The target was a demethylase from Bacteroidales, possibly a single domain of it: MAKVYENKKGFKVIQATRGEMICALSEYGCVGICDSCGSSNCQDGFYIAVLNRWYCSDCFHKWYARAKRYASDEYVENKNFELYKAVLGIY

The starting binder was a 123-residue nanobody: EVQLLESGGGEVQPGGSLRLSCAASGFTSSIIFESWYRQAPGKQREWVSTILSRGSTHYAESVKGRFTISRDNAKNTLYLQMSSLRAEDTAVYYCAKIGKEGRSLGGRLEAYWGQGTLVTVKP

Predicted complex (target, then binder):
Amino acid sequence: MAKVYENKKGFKVIQATRGEMICALSEYGCVGICDSCGSSNCQDGFYIAVLNRWYCSDCFHKWYARAKRYASDEYVENKNFELYKAVLGIY
Amino acid sequence: EVQLLESGGGEVQPGGSLRLSCAASGFTSSIIFESWYRQAPGKQREWVSTILSRGSTHYAESVKGRFTISRDNAKNTLYLQMSSLRAEDTAVYYCAKIGKEGRSLGGRLEAYWGQGTLVTVKP
Repeated sequence: MAKVYENKKGFKVIQATRGEMICALSEYGCVGICDSCGSSNCQDGFYIAVLNRWYCSDCFHKWYARAKRYASDEYVENKNFELYKAVLGIY
Repeated sequence: EVQLLESGGGEVQPGGSLRLSCAASGFTSSIIFESWYRQAPGKQREWVSTILSRGSTHYAESVKGRFTISRDNAKNTLYLQMSSLRAEDTAVYYCAKIGKEGRSLGGRLEAYWGQGTLVTVKP
């Protein structure tokens, strides 16, 4: 089940499988692919609120290794995070 | 052009019932879920209930067993049936609809809000 992913850098991240994202979104015609690499074969992944993207695990960890937090992103990141928590049933 | 209009609010005695309605028009994107929120004077807006497009329902603990969310797809209308009302339920109630643009798993979610309808439960 989808859950908030705690991390040392403090990014707002939700760990959610491809299937959990598809099911929760109920989008007709939604394409279940990694927003970074385009693969439809990955099952494990993360919604990254600051990017507003769902990445497979591989792409997530590559991004996370380079990622830096900026105060100017906090408003948008928090807004996206609260909406996607609601989408995924995390209250 | 997107419009949400709440109705059905009013004054009611403790233990009474009201049904709120939220009529929707002007939407062009797929709606993922619909919710009711409320805001009591001097307090932050709080979540009350959500219905997902597939029909499952979720409730805040403070209203569970007393409130029922539903929708009528033919009328494009969201409902909140409130029963066993208490003074602490006094608030302006807002409907919200969350839509999504595009086919990606991440991406822009649009939150649309109505203007609110006042529910007053007399002491």

The site spanned two helical stretches of the target and nearby strands and loops. The nanobody's CDR3 reached across both stretches, touching target Met21, Ile22, Leu25, Leu83 and Tyr84, and on to the strand residues Asn52 and Trp54. CDR1 lay against target Leu25, Ala86 and Val87, while binder Trp47 in the framework and His58 in CDR2 met target Tyr91. Numbering is sequential along each chain and follows no antibody scheme. All structures and outcomes here were computed, and none was measured.

The first variant made the replacement Gly106Val in CDR3, where the glycine backbone hydrogen-bonded to target Asp35. It scored below the starting design. No reliable binding pose emerged, so contacts could not explain the result.

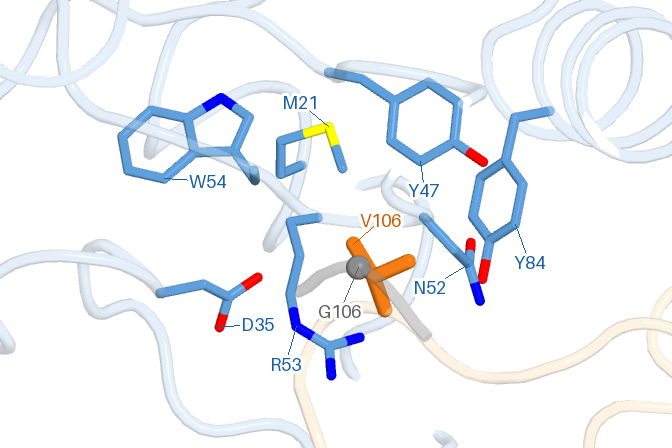
Gly106Val near target Asp35, Asn52 and Tyr84, with the old residue in gray, the new one in orange and target residues in blue. Each close-up shows one of several predicted models, with close polar atoms joined by dashes; some don't hold up in repeat predictions, and the text doesn't count them.

Gly106Ser put a small polar side chain on the same glycine beside target Asp35. It was predicted to be harmful, and the starting design remained the current lead. This complex was also uncertain. In this sequence, the loop may have had trouble accommodating a side chain there.

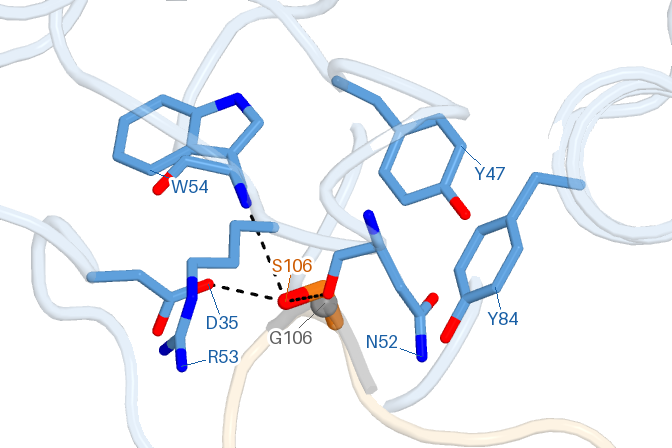
Gly106Ser among target Asp35, Tyr47, Asn52 and Trp54.

In CDR2, Leu52Arg replaced a leucine that had no consistent contact with the target. Predicted affinity was higher, and the variant became the current lead. The arginine hydrogen-bonded to the backbone of target Val87, while binder Arg54 gained contact with target Glu27 and binder Leu109 with target Val87. A long hydrogen-bond donor probably reached a backbone carbonyl that leucine could not use.

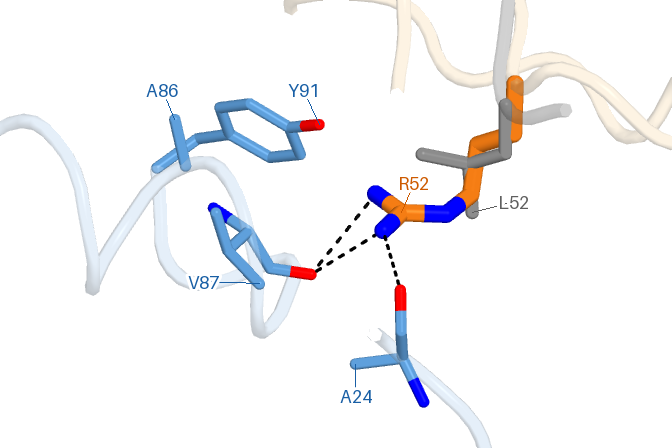
Leu52Arg with target Ala24, Ala86, Val87 and Tyr91.

Gly106Val was next made alongside Arg52, again replacing the glycine bonded to target Asp35. The variant scored far below the current lead. It could not be placed on the target with confidence, which left the cause unclear.

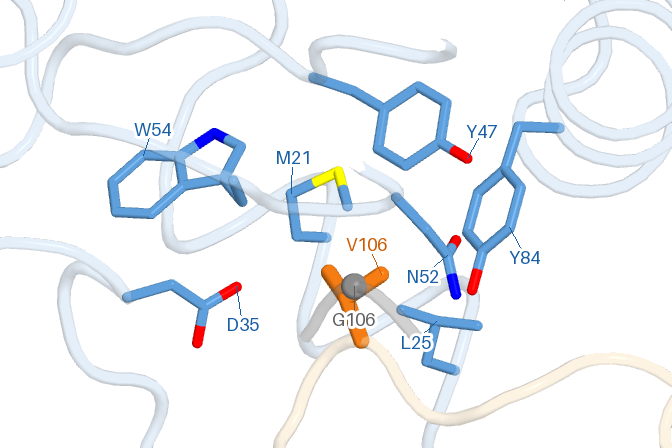
Gly106Val in the Arg52 background, near target Asp35, Tyr47 and Tyr84.

Thr50Tyr changed a CDR2 threonine that hydrogen-bonded to target Tyr91. It was predicted to boost binding and was carried forward. The tyrosine rested against target Gly89 and Tyr91, suggesting that a broad ring suited this loop better than a small polar group. Binder Ile32 and Ile98 gained contact with target Val87 as binder Leu109 lost it, and binder Arg52 settled against target Ala24.

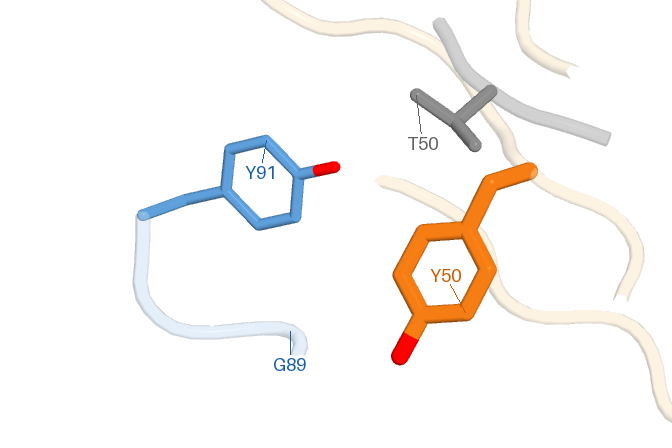
Thr50Tyr beside target Gly89 and Tyr91.

With Tyr50 and Arg52 in place, Gly106Val was tried at the glycine facing target Asp35. This variant was expected to be a much weaker binder than the current lead. The prediction offered no dependable interface to interpret.

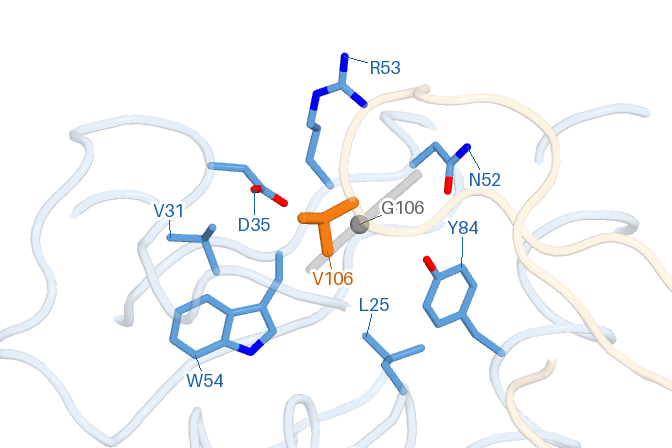
Gly106Val laid onto the earlier design's pose, near target Asp35, Asn52 and Trp54.

Phe33Leu replaced a CDR1 ring that lay against target Ala86 and Val87. The variant scored above the current lead and took its place. Leucine only grazed target Ala86, Val87 and Tyr91. Binder Arg52 lost a hydrogen bond to the backbone of target Ala24, and binder Arg103 lost contact with target Cys30. These losses did not explain the gain, though a smaller side chain may have eased crowding against the helix.

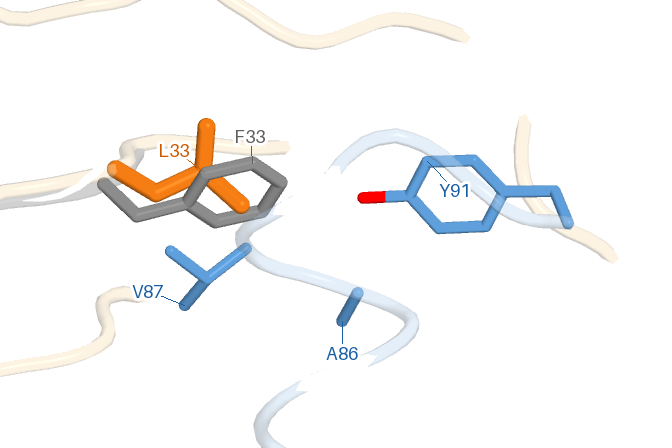
Phe33Leu facing target Ala86, Val87 and Tyr91.

Gly55Arg added a long, charged side chain at a CDR2 position with no lasting target contact. It was predicted to be harmless but brought no advantage, and was not kept. The arginine found no steady partner either, which probably explained the indifference, although binder Arg103 picked up contact with target Val31.

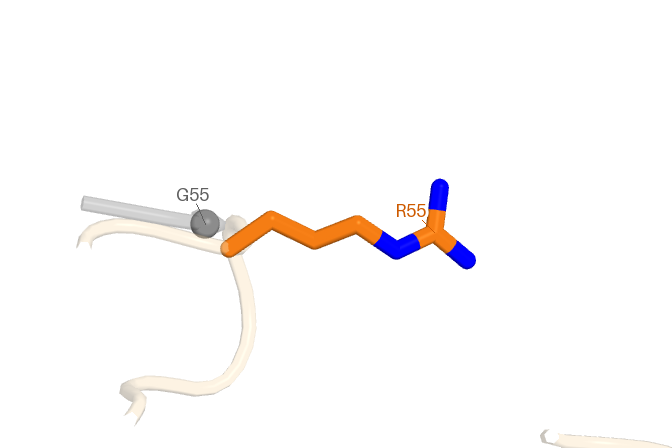
Gly55Arg, with no target residue close enough to be drawn.

Leu105Tyr altered a CDR3 leucine nestled among target Met21, Ile22, Gly32 and Trp54, its backbone hydrogen-bonded to target Tyr84. Predicted affinity was much lower. The tyrosine kept most of these partners and hydrogen-bonded to the backbone of target Gly32, but traded target Ile22 for Cys30 and Val31. Among other shifts, binder Gly107 lost its backbone pairing with target Asn52. The larger, more polar ring probably displaced the loop, at a cost its new contacts could not repay.

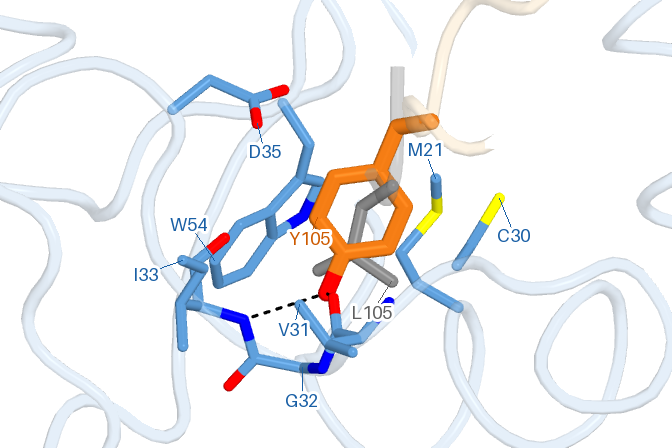
Leu105Tyr among target Met21, Cys30, Val31, Gly32 and Trp54.

Further along CDR3, Leu109Thr replaced a leucine resting on target Leu83 and Tyr84. It was predicted to diminish binding. Threonine touched the same residues, but being shorter and partly polar, it probably covered this hydrophobic helix face less well. Binder Arg52 also drew away from target Ala24.

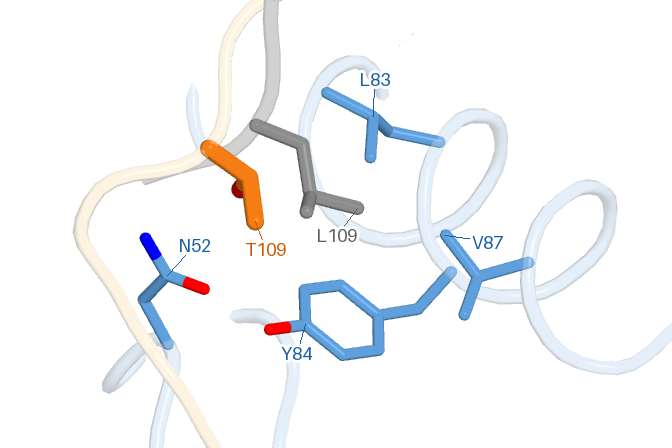
Leu109Thr near target Leu83, Tyr84 and Val87.

Ile32Phe enlarged a CDR1 residue that bridged target Leu25 and Val87. The variant scored below the current lead. Phenylalanine left both partners and merely brushed target Tyr28. Binder Ile31 and Ser53 gained contact with target Glu27, while binder Tyr50 lost target Gly89, suggesting that the ring did not fit between the helices and shifted the nanobody.

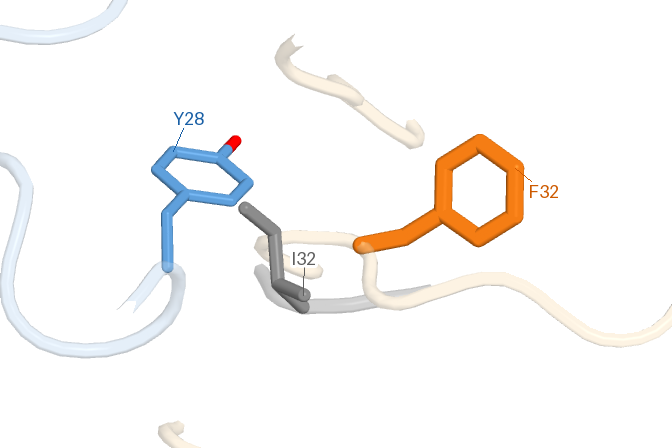
Ile32Phe near target Tyr28, with the old binder laid onto the new pose.

Arg103Asn shortened a CDR3 side chain that hydrogen-bonded to the backbone of target Gly29. Predicted affinity was about the same, and arginine stayed. Asparagine made only glancing contact with the target loop from Tyr28 to Val31, so the original bond probably contributed little.

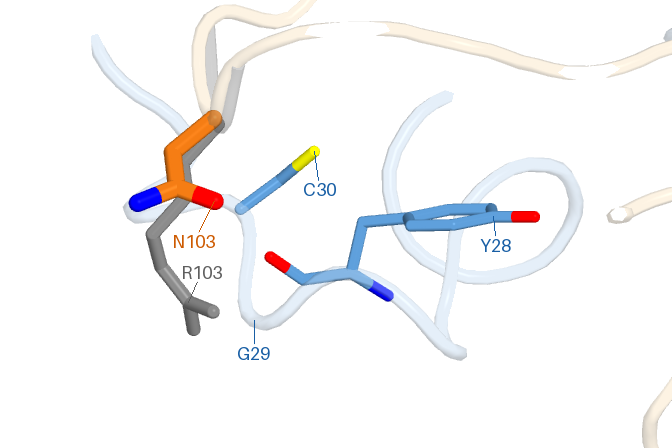
Arg103Asn beside target Tyr28, Gly29 and Cys30.

Gly106Val was then made in the lead carrying Leu33, Tyr50 and Arg52, where the glycine backbone still bonded to target Asp35. It was predicted to be helpful, and this variant became the current lead. Valine tucked against target Tyr47, Asn52 and Tyr84, plausibly burying its methyl groups against the aromatic rings. Binder Glu110 gained a salt bridge with target Lys79, while binder Leu105 gave up target Gly32 and Trp54 and its backbone bond to Tyr84. Only Phe33Leu separated this background from the previous attempt, so the valine's benefit depended on that replacement, perhaps because it let the nanobody sit differently.

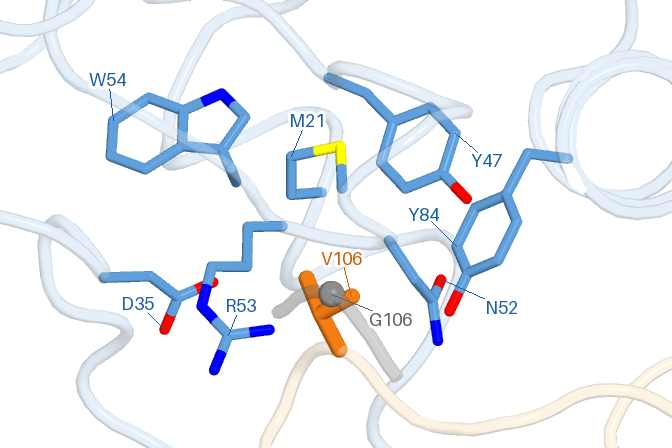
Gly106Val in the Leu33 background, among target Tyr47, Asn52, Trp54 and Tyr84.

Lys100Val replaced a CDR3 lysine that lay along target Leu25. The variant was expected to be a far weaker binder. Valine lost that contact and scarcely reached target Tyr28. The wider interface shifted too, with binder Arg54 forming a salt bridge to target Glu27 and binder Leu105 leaving target Met21. Lysine's long hydrocarbon stem probably supplied reach that valine lacked.

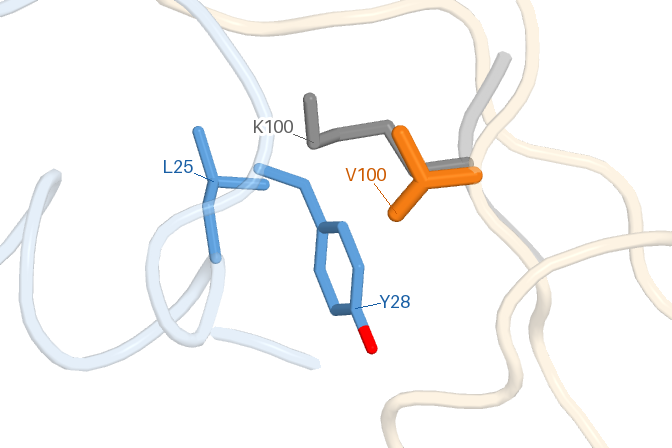
Lys100Val with target Leu25 and Tyr28.

Ile98Tyr introduced a ring where a CDR3 isoleucine touched target Val87. The variant scored well below the current lead and gave no trustworthy pose. Tyrosine may have been too bulky for the space beside the helix, but no contacts were available to confirm this.

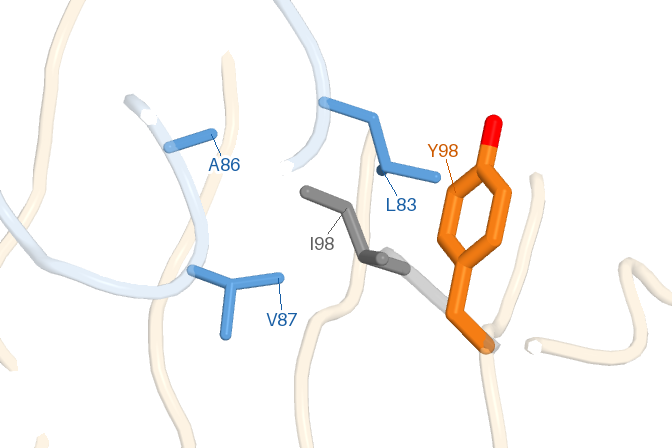
Ile98Tyr near target Leu83, Ala86 and Val87.

Tyr50Thr restored the starting residue in place of the ring covering target Gly89 and Tyr91. Predicted affinity was lower, so tyrosine stayed. Threonine recovered its hydrogen bond to target Tyr91, but binder Leu33 lost target Ala86 and binder Arg52 lost target Ala24. Packing again appeared to be worth more here than the hydrogen bond.

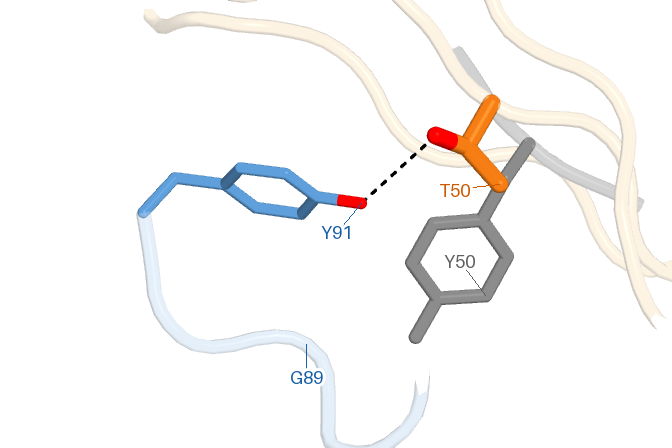
Tyr50Thr beside target Gly89 and Tyr91.

Leu109Phe changed the CDR3 leucine that by now touched target Leu83, Tyr84 and Val87. It was predicted to diminish binding sharply, and the binding mode was unresolved. Together with the threonine variant, this suggested that the position needed leucine's size and shape as well as its hydrophobicity.

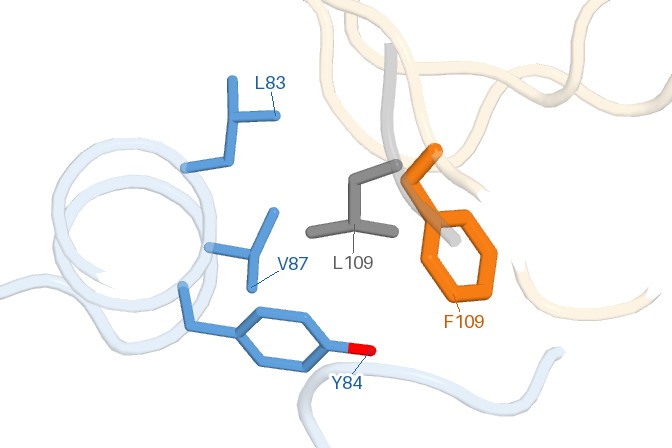
Leu109Phe laid onto the earlier design's pose, near target Leu83, Tyr84 and Val87.

Leu33Pro replaced the CDR1 leucine then in contact with target Ala86 and Val87. It was predicted to be very harmful, and no convincing complex formed in the model. Proline restricts the backbone and lacks an amide hydrogen, so it may have distorted CDR1 in a way that the earlier change to leucine did not.

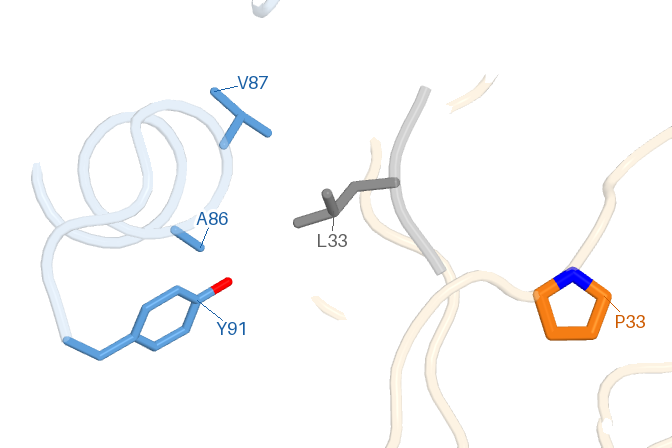
Leu33Pro laid onto the earlier design's pose, near target Ala86, Val87 and Tyr91.

Ser53Tyr enlarged a CDR2 serine that lightly touched target Glu27. The variant scored about level with the current lead and was not adopted. The tyrosine and binder Ser30 both leaned on target Glu27, and binder Ile32 regained target Leu25. Extra packing around a charged loop residue apparently added little.

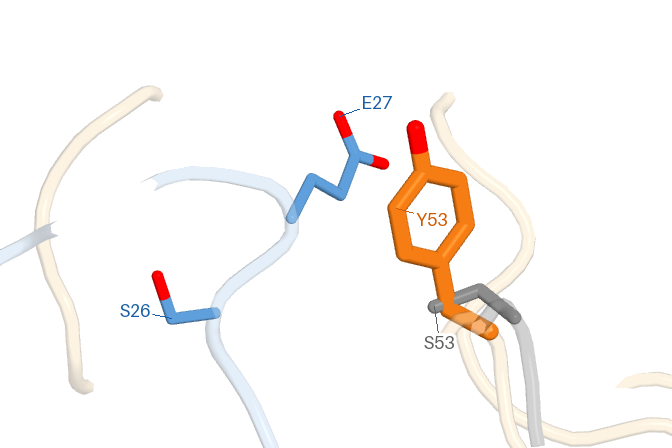
Ser53Tyr beside target Ser26 and Glu27.

The best design overall carried Phe33Leu/Thr50Tyr/Leu52Arg/Gly106Val, scored far above the start and had a confidently predicted interface: EVQLLESGGGEVQPGGSLRLSCAASGFTSSIILESWYRQAPGKQREWVSYIRSRGSTHYAESVKGRFTISRDNAKNTLYLQMSSLRAEDTAVYYCAKIGKEGRSLVGRLEAYWGQGTLVTVKP

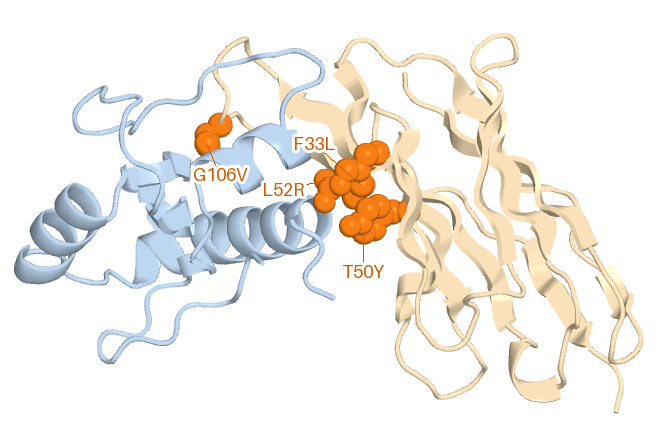
The final complex, with the target in pale blue, the binder in pale orange and the side chains that differ from the start as orange spheres.

For this target, the predictions favored covering the helices with medium-sized aliphatic side chains. Binder Ile32, Leu33, Ile98 and Leu109 gathered around target Val87, and binder Leu105 covered target Met21, Ile22 and Leu25, with the long binder Lys100 also reaching that leucine. Valine at binder position 106 was favored against target Tyr47, Asn52 and Tyr84, but only once Leu33 had joined Tyr50 and Arg52 in the binder. A rejected replacement could therefore merit retesting after a change elsewhere.

Around this core, the predictions favored an aromatic ring at binder position 50 against target Gly89 and Tyr91, and a long hydrogen-bond donor at 52 for the backbone of target Val87. The model also showed the backbone of binder Gly107 bonded to target Asn52 and Tyr84, binder Ser30 and Arg54 holding the target loop around Glu27, and binder Glu110 paired with target Lys79, though none of these binder residues was varied. The replacements tried at binder positions 53, 55 and 103 made little difference. The changes to avoid in the binder, by these predictions, were aromatic rings at 32, 33, 98, 105 and 109, shorter branched side chains at 100 and 109, and proline at 33.